A glutamate sits partway along one helix of this target, carrying its negative charge in the midst of greasy leucines. Around it lie more charged side chains, a short loop and a phenylalanine on a strand. The target is an alpha-type protein kinase domain-containing protein, possibly just one domain of it, and the binder is an antibody Fv. Every structure and binding outcome here comes from computation, and none has been measured.

Target sequence: MTDWTWEYNPSEAYVADGLAPGVVAEVERLATELTALGVDAAKVGRPFDREGGLREFDILGGRGFISFLSVPRHHCIYICNVTWYG

Starting antibody: VH: QVQLPESGPRLVKPSETLSLTCSVSGESISNEKYAWTWIRQHPGKGLEWIGNIDYSGNTNYSPSLKTRLTISIDTSKNQFYLRLNSATAADTAVYYCARGENDLPRILGNSYKMDVWGQGTTVTVSS VL: DIVMTQSPLSLPVTPGEPASISCRSSQSVLSKAGLDVLDWYLQKPGQSPQLLIYLVSRRASGVPDRFSGSGSGTYFTLKISRVEAEDVGVYYCMQSLGGLNTFGQGTKVEIK

Structure prediction before any mutation:
Amino acid sequence: MTDWTWEYNPSEAYVADGLAPGVVAEVERLATELTALGVDAAKVGRPFDREGGLREFDILGGRGFISFLSVPRHHCIYICNVTWYG
Amino acid sequence: QVQLPESGPRLVKPSETLSLTCSVSGESISNEKYAWTWIRQHPGKGLEWIGNIDYSGNTNYSPSLKTRLTISIDTSKNQFYLRLNSATAADTAVYYCARGENDLPRILGNSYKMDVWGQGTTVTVSS
Amino acid sequence: DIVMTQSPLSLPVTPGEPASISCRSSQSVLSKAGLDVLDWYLQKPGQSPQLLIYLVSRRASGVPDRFSGSGSGTYFTLKISRVEAEDVGVYYCMQSLGGLNTFGQGTKVEIK
Repeated sequence: MTDWTWEYNPSEAYVADGLAPGVVAEVERLATELTALGVDAAKVGRPFDREGGLREFDILGGRGFISFLSVPRHHCIYICNVTWYG
Repeated sequence: QVQLPESGPRLVKPSETLSLTCSVSGESISNEKYAWTWIRQHPGKGLEWIGNIDYSGNTNYSPSLKTRLTISIDTSKNQFYLRLNSATAADTAVYYCARGENDLPRILGNSYKMDVWGQGTTVTVSS
Repeated sequence: DIVMTQSPLSLPVTPGEPASISCRSSQSVLSKAGLDVLDWYLQKPGQSPQLLIYLVSRRASGVPDRFSGSGSGTYFTLKISRVEAEDVGVYYCMQSLGGLNTFGQGTKVEIK
């Protein structure tokens, strides 16, 4: 199976709870776009931590950021954090 | 199967407007990840990118052609168009349309690879 | 304007041997996303161009694995591990940074 998927990690409730529906919609659109990059998603954005493989980039015109992990063995993008300053 | 036939007059007189149509079949032109692209190739020369347009009407134009160039889109007809004003013999070329697919998260920019091409149509600008 | 310069411009090859084409850009093609936006196209004799490689090293659908791409920044390479007769044609690199695209001048690959 060469198709990539995405999911919230640890869960949708943990990552997305309390976010406005429009913010959630944008996060899920970005997650889908990251799956199209497959292994190259690991190069996107900036490192969040040096050894954890977590990547991040700004969203919503700089009013928030998204953190994600690309795991090629799973063919999966994990959305791990969404920060929104409102 | 997606196809992109080009059509329009094959002979254009100098100073007149070069006008071409690309008809998209096999999919909808209204997809936000695509930009619809014109490319040309002068006789015996390499490829020259002309410009593109997305489904909402945003355009990017080659700086060398920008002052004479209009690219437009009609989503109801599933077509996009090239108009190049004030044609000269230097505009004689094979003209291709192509589908550009964005590889990047849109918030981080656009990078269109041209993954589907038309067959090309020769336009001659001559008296 | 980003100028793309290919080398060599003409590449006579013998089937079964490797081939290599280089592409240099006048400035970095590294996008805001952290990826170099560099593609390769092939135009076989009498045909429309076709996409071979995108994002430096990703093969387009249906492209044989004897084609590979590499590079970063301003210098990129397309390699064919064993040239076949069907690989003749003109190879173009293209940058797509910032919504404006520029092709290299092309490299003609032909059987010697």

Heavy-chain residues carry the prefix H:, light-chain residues carry L:, and target residues have no prefix. Numbering runs sequentially along each chain. Each variant is built on the best design so far, called the template, and compared with it. The first template is the starting antibody, which the modelling cannot place on the target with confidence.

Versus the template, the variant with H:Ile107→Tyr and L:Leu35→Val is predicted to bind worse. It puts a larger, aromatic side chain in CDR-H3 and a shorter one in CDR-L1. Neither design has a reliable pose, so contacts cannot explain the loss.

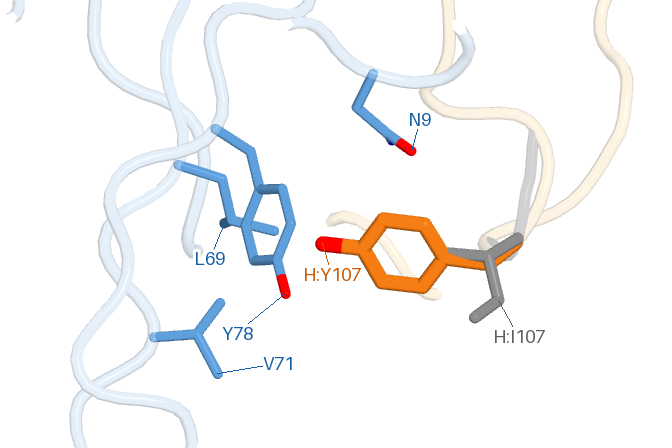
H:Ile107→Tyr near Asn9, Leu69, Val71 and Tyr78, with the old binder laid onto the new pose, the old side chain gray, the new one orange and target residues blue. The close-ups each come from a single predicted structure, whose polar contacts are dashed; the discussion ignores those that don't recur across predictions.

If H:Asp103→Leu and L:Arg58→His are applied, binding is expected to go down. The pair removes a negative charge from CDR-H3 and a full positive charge from CDR-L2, but the antibody's placement remains too uncertain to interpret.

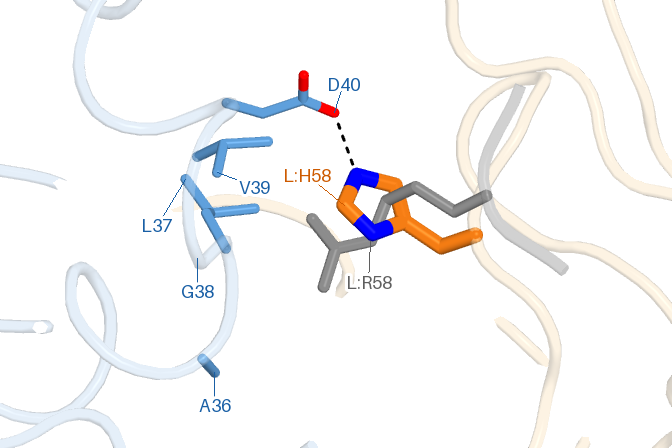
L:Arg58→His beside the target stretch from Ala36 to Asp40.

L:Arg58→Ile appears detrimental to predicted binding. This change comes alone, so the loss belongs to it, although there is still no dependable pose to show why.

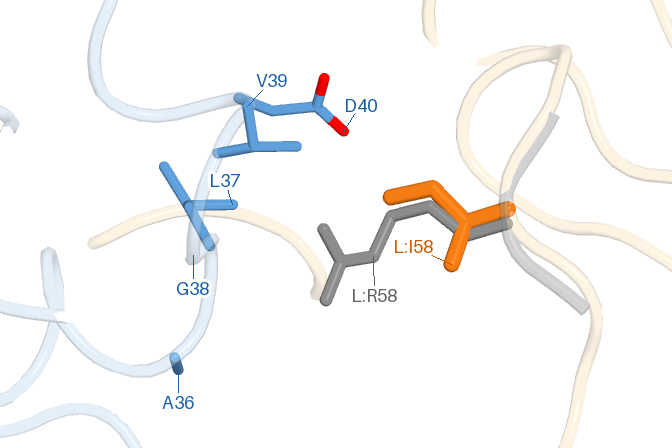
L:Arg58→Ile with Ala36, Leu37, Gly38, Val39 and Asp40.

In this binder, H:Glu101→Leu and H:Pro105→Trp boost predicted binding by a large margin, and both enter the template. A confident pose emerges, yet H:Leu101 makes no consistent target contact and H:Trp105 only grazes Glu33. The benefit may be indirect: replacing proline frees the CDR-H3 backbone, and removing glutamate could ease the approach to an acidic surface. The two effects cannot be separated.

In this pose, H:Leu104 rests against Glu33 and Leu37, while H:Ile107 nestles among Leu30, Glu33, Leu34, Leu37 and Val44. H:Arg106 forms salt bridges with Glu26 and Glu33, and the backbones of both H:Arg106 and H:Ile107 hydrogen-bond to Glu33. L:Arg58 forms a salt bridge with Asp40, leans on Leu37 and hydrogen-bonds to the backbone of Ala36 and Leu37.

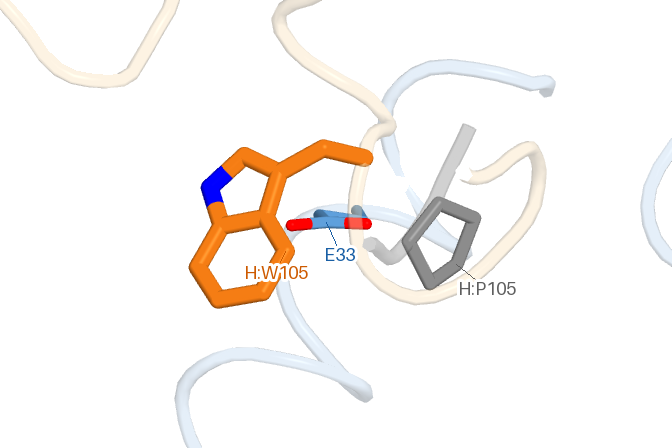
H:Pro105→Trp beside Glu33, with the old binder laid onto the new pose.

With H:Leu104→Ile and L:Arg58→Tyr in place, the binder is predicted to underperform the template. Isoleucine keeps the same partners as leucine. Tyrosine lies against Asp40 and hydrogen-bonds to it and to the Leu37 backbone, but gives up the salt bridge and the bond to Ala36. Elsewhere, L:Ala33 loses contact with Phe57, and the H:Trp105 backbone gains a hydrogen bond to Glu33. Either change could be responsible for the drop.

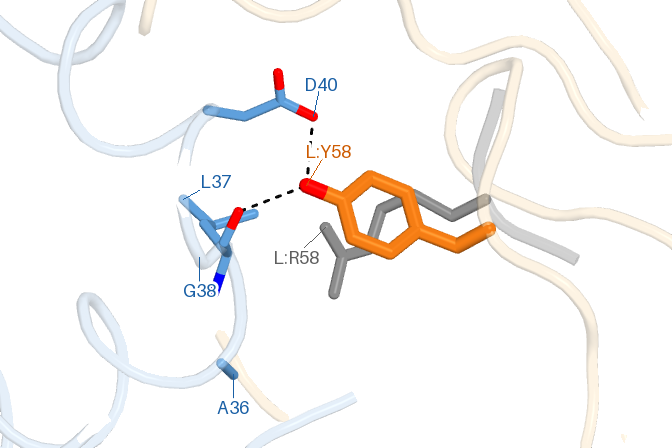
L:Arg58→Tyr with Ala36, Leu37, Gly38 and Asp40.

Versus the template, the variant with L:Ser57→Lys and L:Arg58→Trp is predicted to bind worse. Where serine merely brushed Asp40, lysine forms a salt bridge, but it also comes close to the like-charged Lys43. Tryptophan contacts Thr2, Leu37 and Asp40 and hydrogen-bonds to the aspartate, while arginine's bonds to the target backbone disappear. L:Ala33 again leaves Phe57. Repulsion and extra bulk may together outweigh the relocated salt bridge.

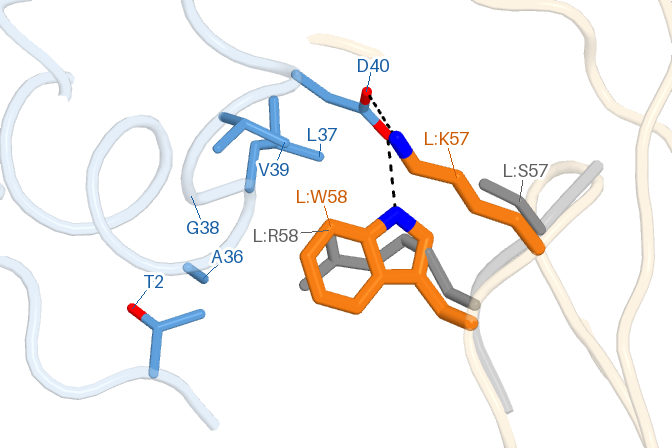
L:Ser57→Lys and L:Arg58→Trp with Thr2 and the stretch from Ala36 to Asp40.

If H:Ile107→Leu and L:Arg58→Tyr are applied, binding is expected to go down sharply. Tyrosine behaves as it did before. Leucine keeps the helix contacts and the backbone bond to Glu33, but touches Phe57 instead of Val44, and L:Leu35 loses Val44 too. The earlier tyrosine variant suffers less, which suggests that isoleucine's branching close to the backbone suits this hydrophobic patch.

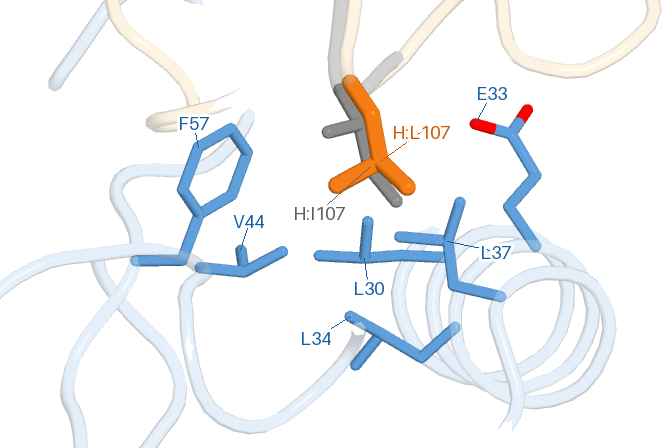
H:Ile107→Leu among Leu30, Glu33, Leu34, Leu37, Val44 and Phe57.

The pairing of H:Ile107→Met and L:Arg58→Leu appears strongly detrimental to predicted binding. Flexible methionine reaches Phe57 but loses Leu30 and the backbone bond to Glu33. L:Leu58 retains only the contact with Leu37, since its side chain cannot hydrogen-bond. L:Ser57 picks up a bond to Asp40, apparently too little to offset losses on both chains.

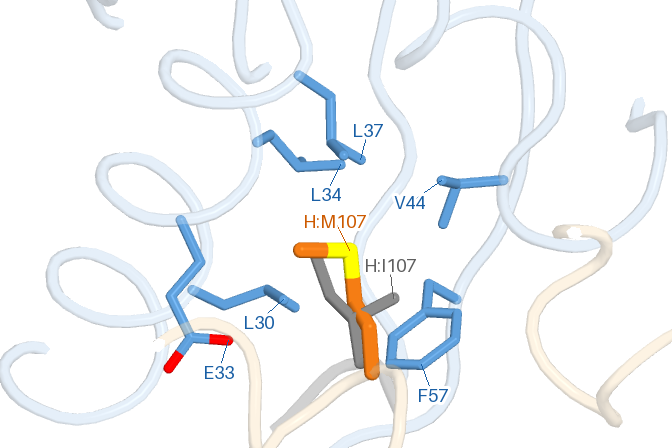
H:Ile107→Met among Leu30, Glu33, Leu34, Leu37, Val44 and Phe57.

In this binder, H:Arg106→Lys and H:Ile107→Leu reduce modelled binding. Lysine preserves the charge, the backbone bond and the packing against Arg29 and Glu33, yet loses both salt bridges and Leu30. It may lack the reach of arginine's broad tip. Leucine again trades Val44 for Phe57, so both changes are suspects. The H:Trp105 backbone bond to Glu33 also reappears.

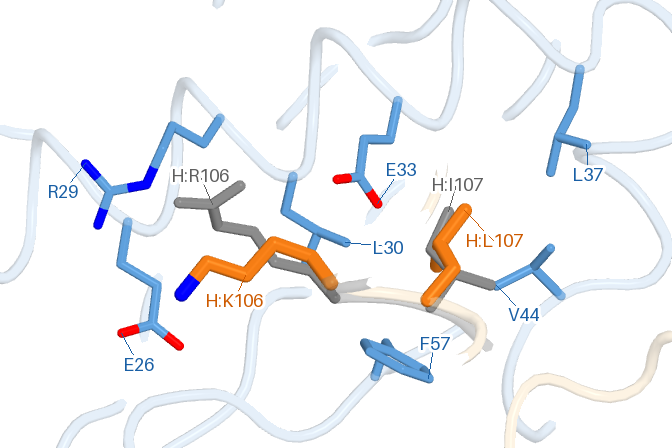
H:Arg106→Lys and H:Ile107→Leu with Glu26, Arg29, Leu30, Glu33, Leu37, Val44 and Phe57.

With H:Gly109→Pro and L:Arg58→His in place, the binder is predicted to outbind the template, and both changes are carried forward. Histidine sits against Leu37 and hydrogen-bonds to Asp40, without arginine's salt bridge or backbone bonds, so the contacts do not explain the gain. Neither glycine nor proline holds a steady contact, though proline may stiffen CDR-H3 in a useful shape. Histidine also featured in an early losing variant, with a different partner and template, and cannot be credited alone.

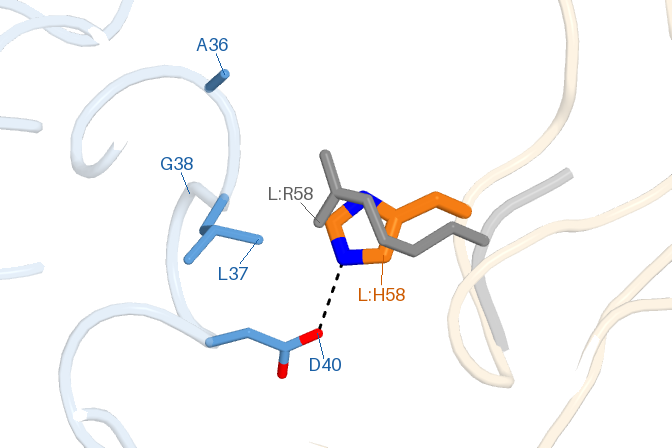
L:Arg58→His with Ala36, Leu37, Gly38 and Asp40.

Versus the template, the variant with H:Leu104→Phe and H:Arg106→Tyr is predicted to bind about equally well, and the template stays. Phenylalanine adds Ala36 to leucine's contacts. Tyrosine gives up the salt bridges but hydrogen-bonds to Glu26, keeps the backbone bond to Glu33 and lies against Glu26, Arg29, Leu30, Phe57 and Ile59. H:Trp105 now meets Arg29 as well. Broader packing, and relief from having a positive charge beside Arg29, may balance the lost ion pairs.

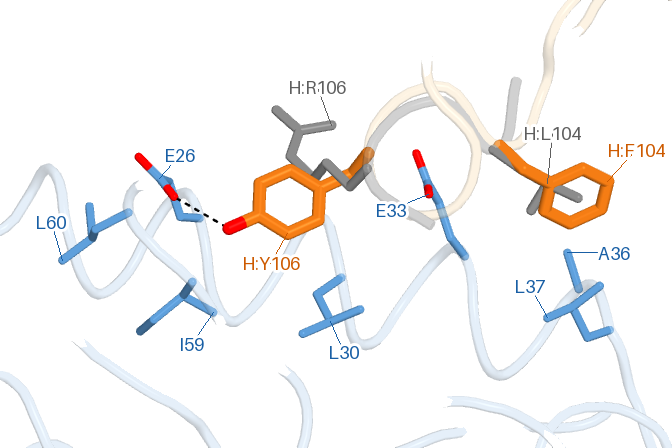
H:Leu104→Phe and H:Arg106→Tyr with Glu26, Leu30, Glu33, Ala36, Leu37, Ile59 and Leu60.

If H:Leu104→Met and L:Leu55→Phe are applied, binding is expected to fall steeply. Methionine still touches Glu33 and Leu37. In CDR-L2, phenylalanine presses on Leu37, where leucine only skimmed Leu37 and Asp40. Such modest shifts in contact do not account for so large a loss.

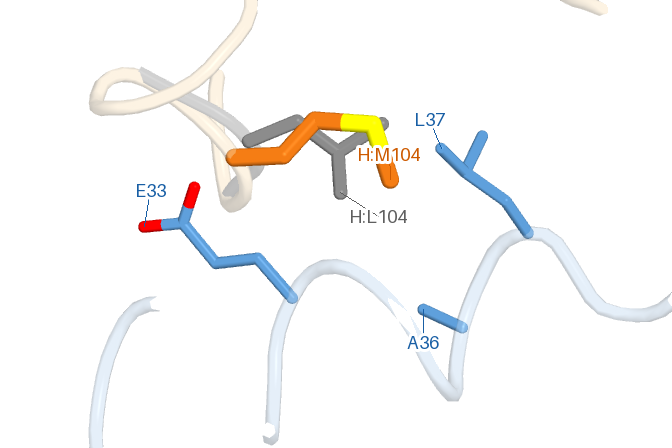
H:Leu104→Met with Glu33, Ala36 and Leu37.

The combination of H:Arg106→Trp and L:Ala33→Leu appears highly detrimental to predicted binding. The pose itself becomes unreliable. In the template, L:Ala33 sits against Phe57 and makes a backbone-to-backbone hydrogen bond with Gly45, a close approach that may leave no room for leucine. Tryptophan, meanwhile, cannot form arginine's salt bridges and is bulkier than the tyrosine tried there.

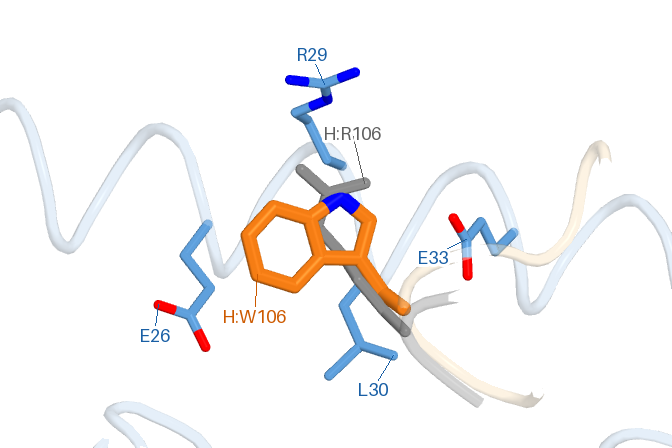
H:Arg106→Trp with Glu26, Arg29, Leu30 and Glu33.

In this binder, H:Ile107→Tyr and L:Gly34→Gln greatly reduce predicted binding. Again, no trustworthy pose remains. Tyrosine may be too large for isoleucine's place among Leu30, Glu33, Leu34 and Val44. Glutamine adds a side chain where glycine just brushes Lys43, and could also distort CDR-L1.

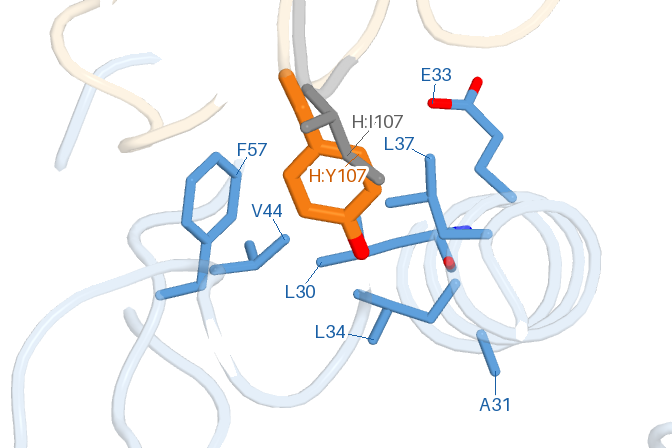
H:Ile107→Tyr with Leu30, Glu33, Leu34, Leu37, Val44 and Phe57, the variant laid onto the earlier design's pose.

With H:Trp105→Lys in place, the binder is predicted to outbind the template, and this lone change is kept. Tryptophan's glancing contact with Glu33 gives way to a backbone hydrogen bond. Two losing variants make that bond with tryptophan, so it is no guarantee of a gain. Lysine forms no salt bridge, but it may help by replacing a large, little-used ring with a positive charge near an acidic surface.

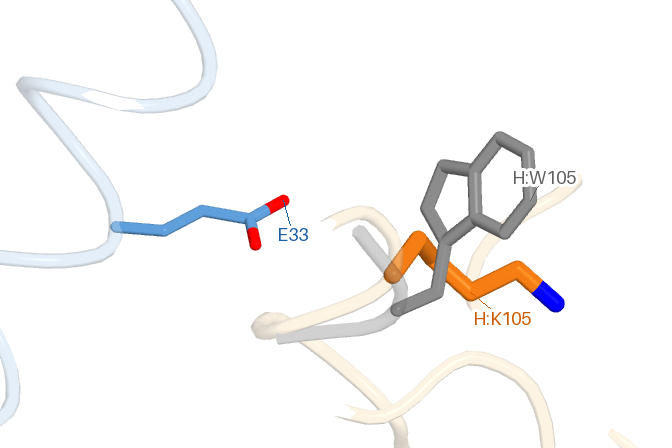
H:Trp105→Lys beside Glu33.

This last variant is the best overall, with a confident modelled interface and far better predicted binding than the start. It carries H:Glu101→Leu, H:Pro105→Lys, H:Gly109→Pro and L:Arg58→His.

Final antibody: VH: QVQLPESGPRLVKPSETLSLTCSVSGESISNEKYAWTWIRQHPGKGLEWIGNIDYSGNTNYSPSLKTRLTISIDTSKNQFYLRLNSATAADTAVYYCARGLNDLKRILPNSYKMDVWGQGTTVTVSS VL: DIVMTQSPLSLPVTPGEPASISCRSSQSVLSKAGLDVLDWYLQKPGQSPQLLIYLVSHRASGVPDRFSGSGSGTYFTLKISRVEAEDVGVYYCMQSLGGLNTFGQGTKVEIK

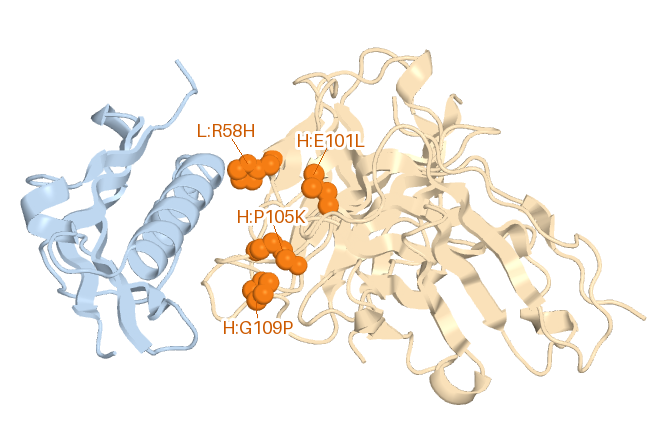
The final complex, with the target pale blue, the binder pale orange and side chains that differ from the start as orange spheres.

The predictions favor a binder that surrounds Glu33 with backbone hydrogen bonds, here from H:Lys105, H:Arg106 and H:Ile107, and covers the neighboring leucines with well-fitted hydrophobic side chains. Isoleucine is preferred at H:107, against Leu30, Leu34 and Val44. Every variant replacing it fares worse, though each carries a second change. H:106 suits a long side chain with a polar tip that reaches Glu26. Arginine does this, and tyrosine holds level when paired with phenylalanine at H:104, where leucine otherwise covers Leu37. Lysine is favored over tryptophan at H:105, and the best designs keep H:Leu101 and H:Pro109, which presumably act indirectly.

On the light chain, the predictions favor a small L:Ala33 against Gly45 and Phe57, L:Leu35 across Leu37, Lys43 and Val44, and histidine or arginine at L:58 to touch Leu37 and engage Asp40. They caution against added bulk at H:107, L:33, L:34 and L:55, a positive charge close to Lys43, and purely hydrophobic or large aromatic side chains at L:58, though most of these warnings rest on paired changes.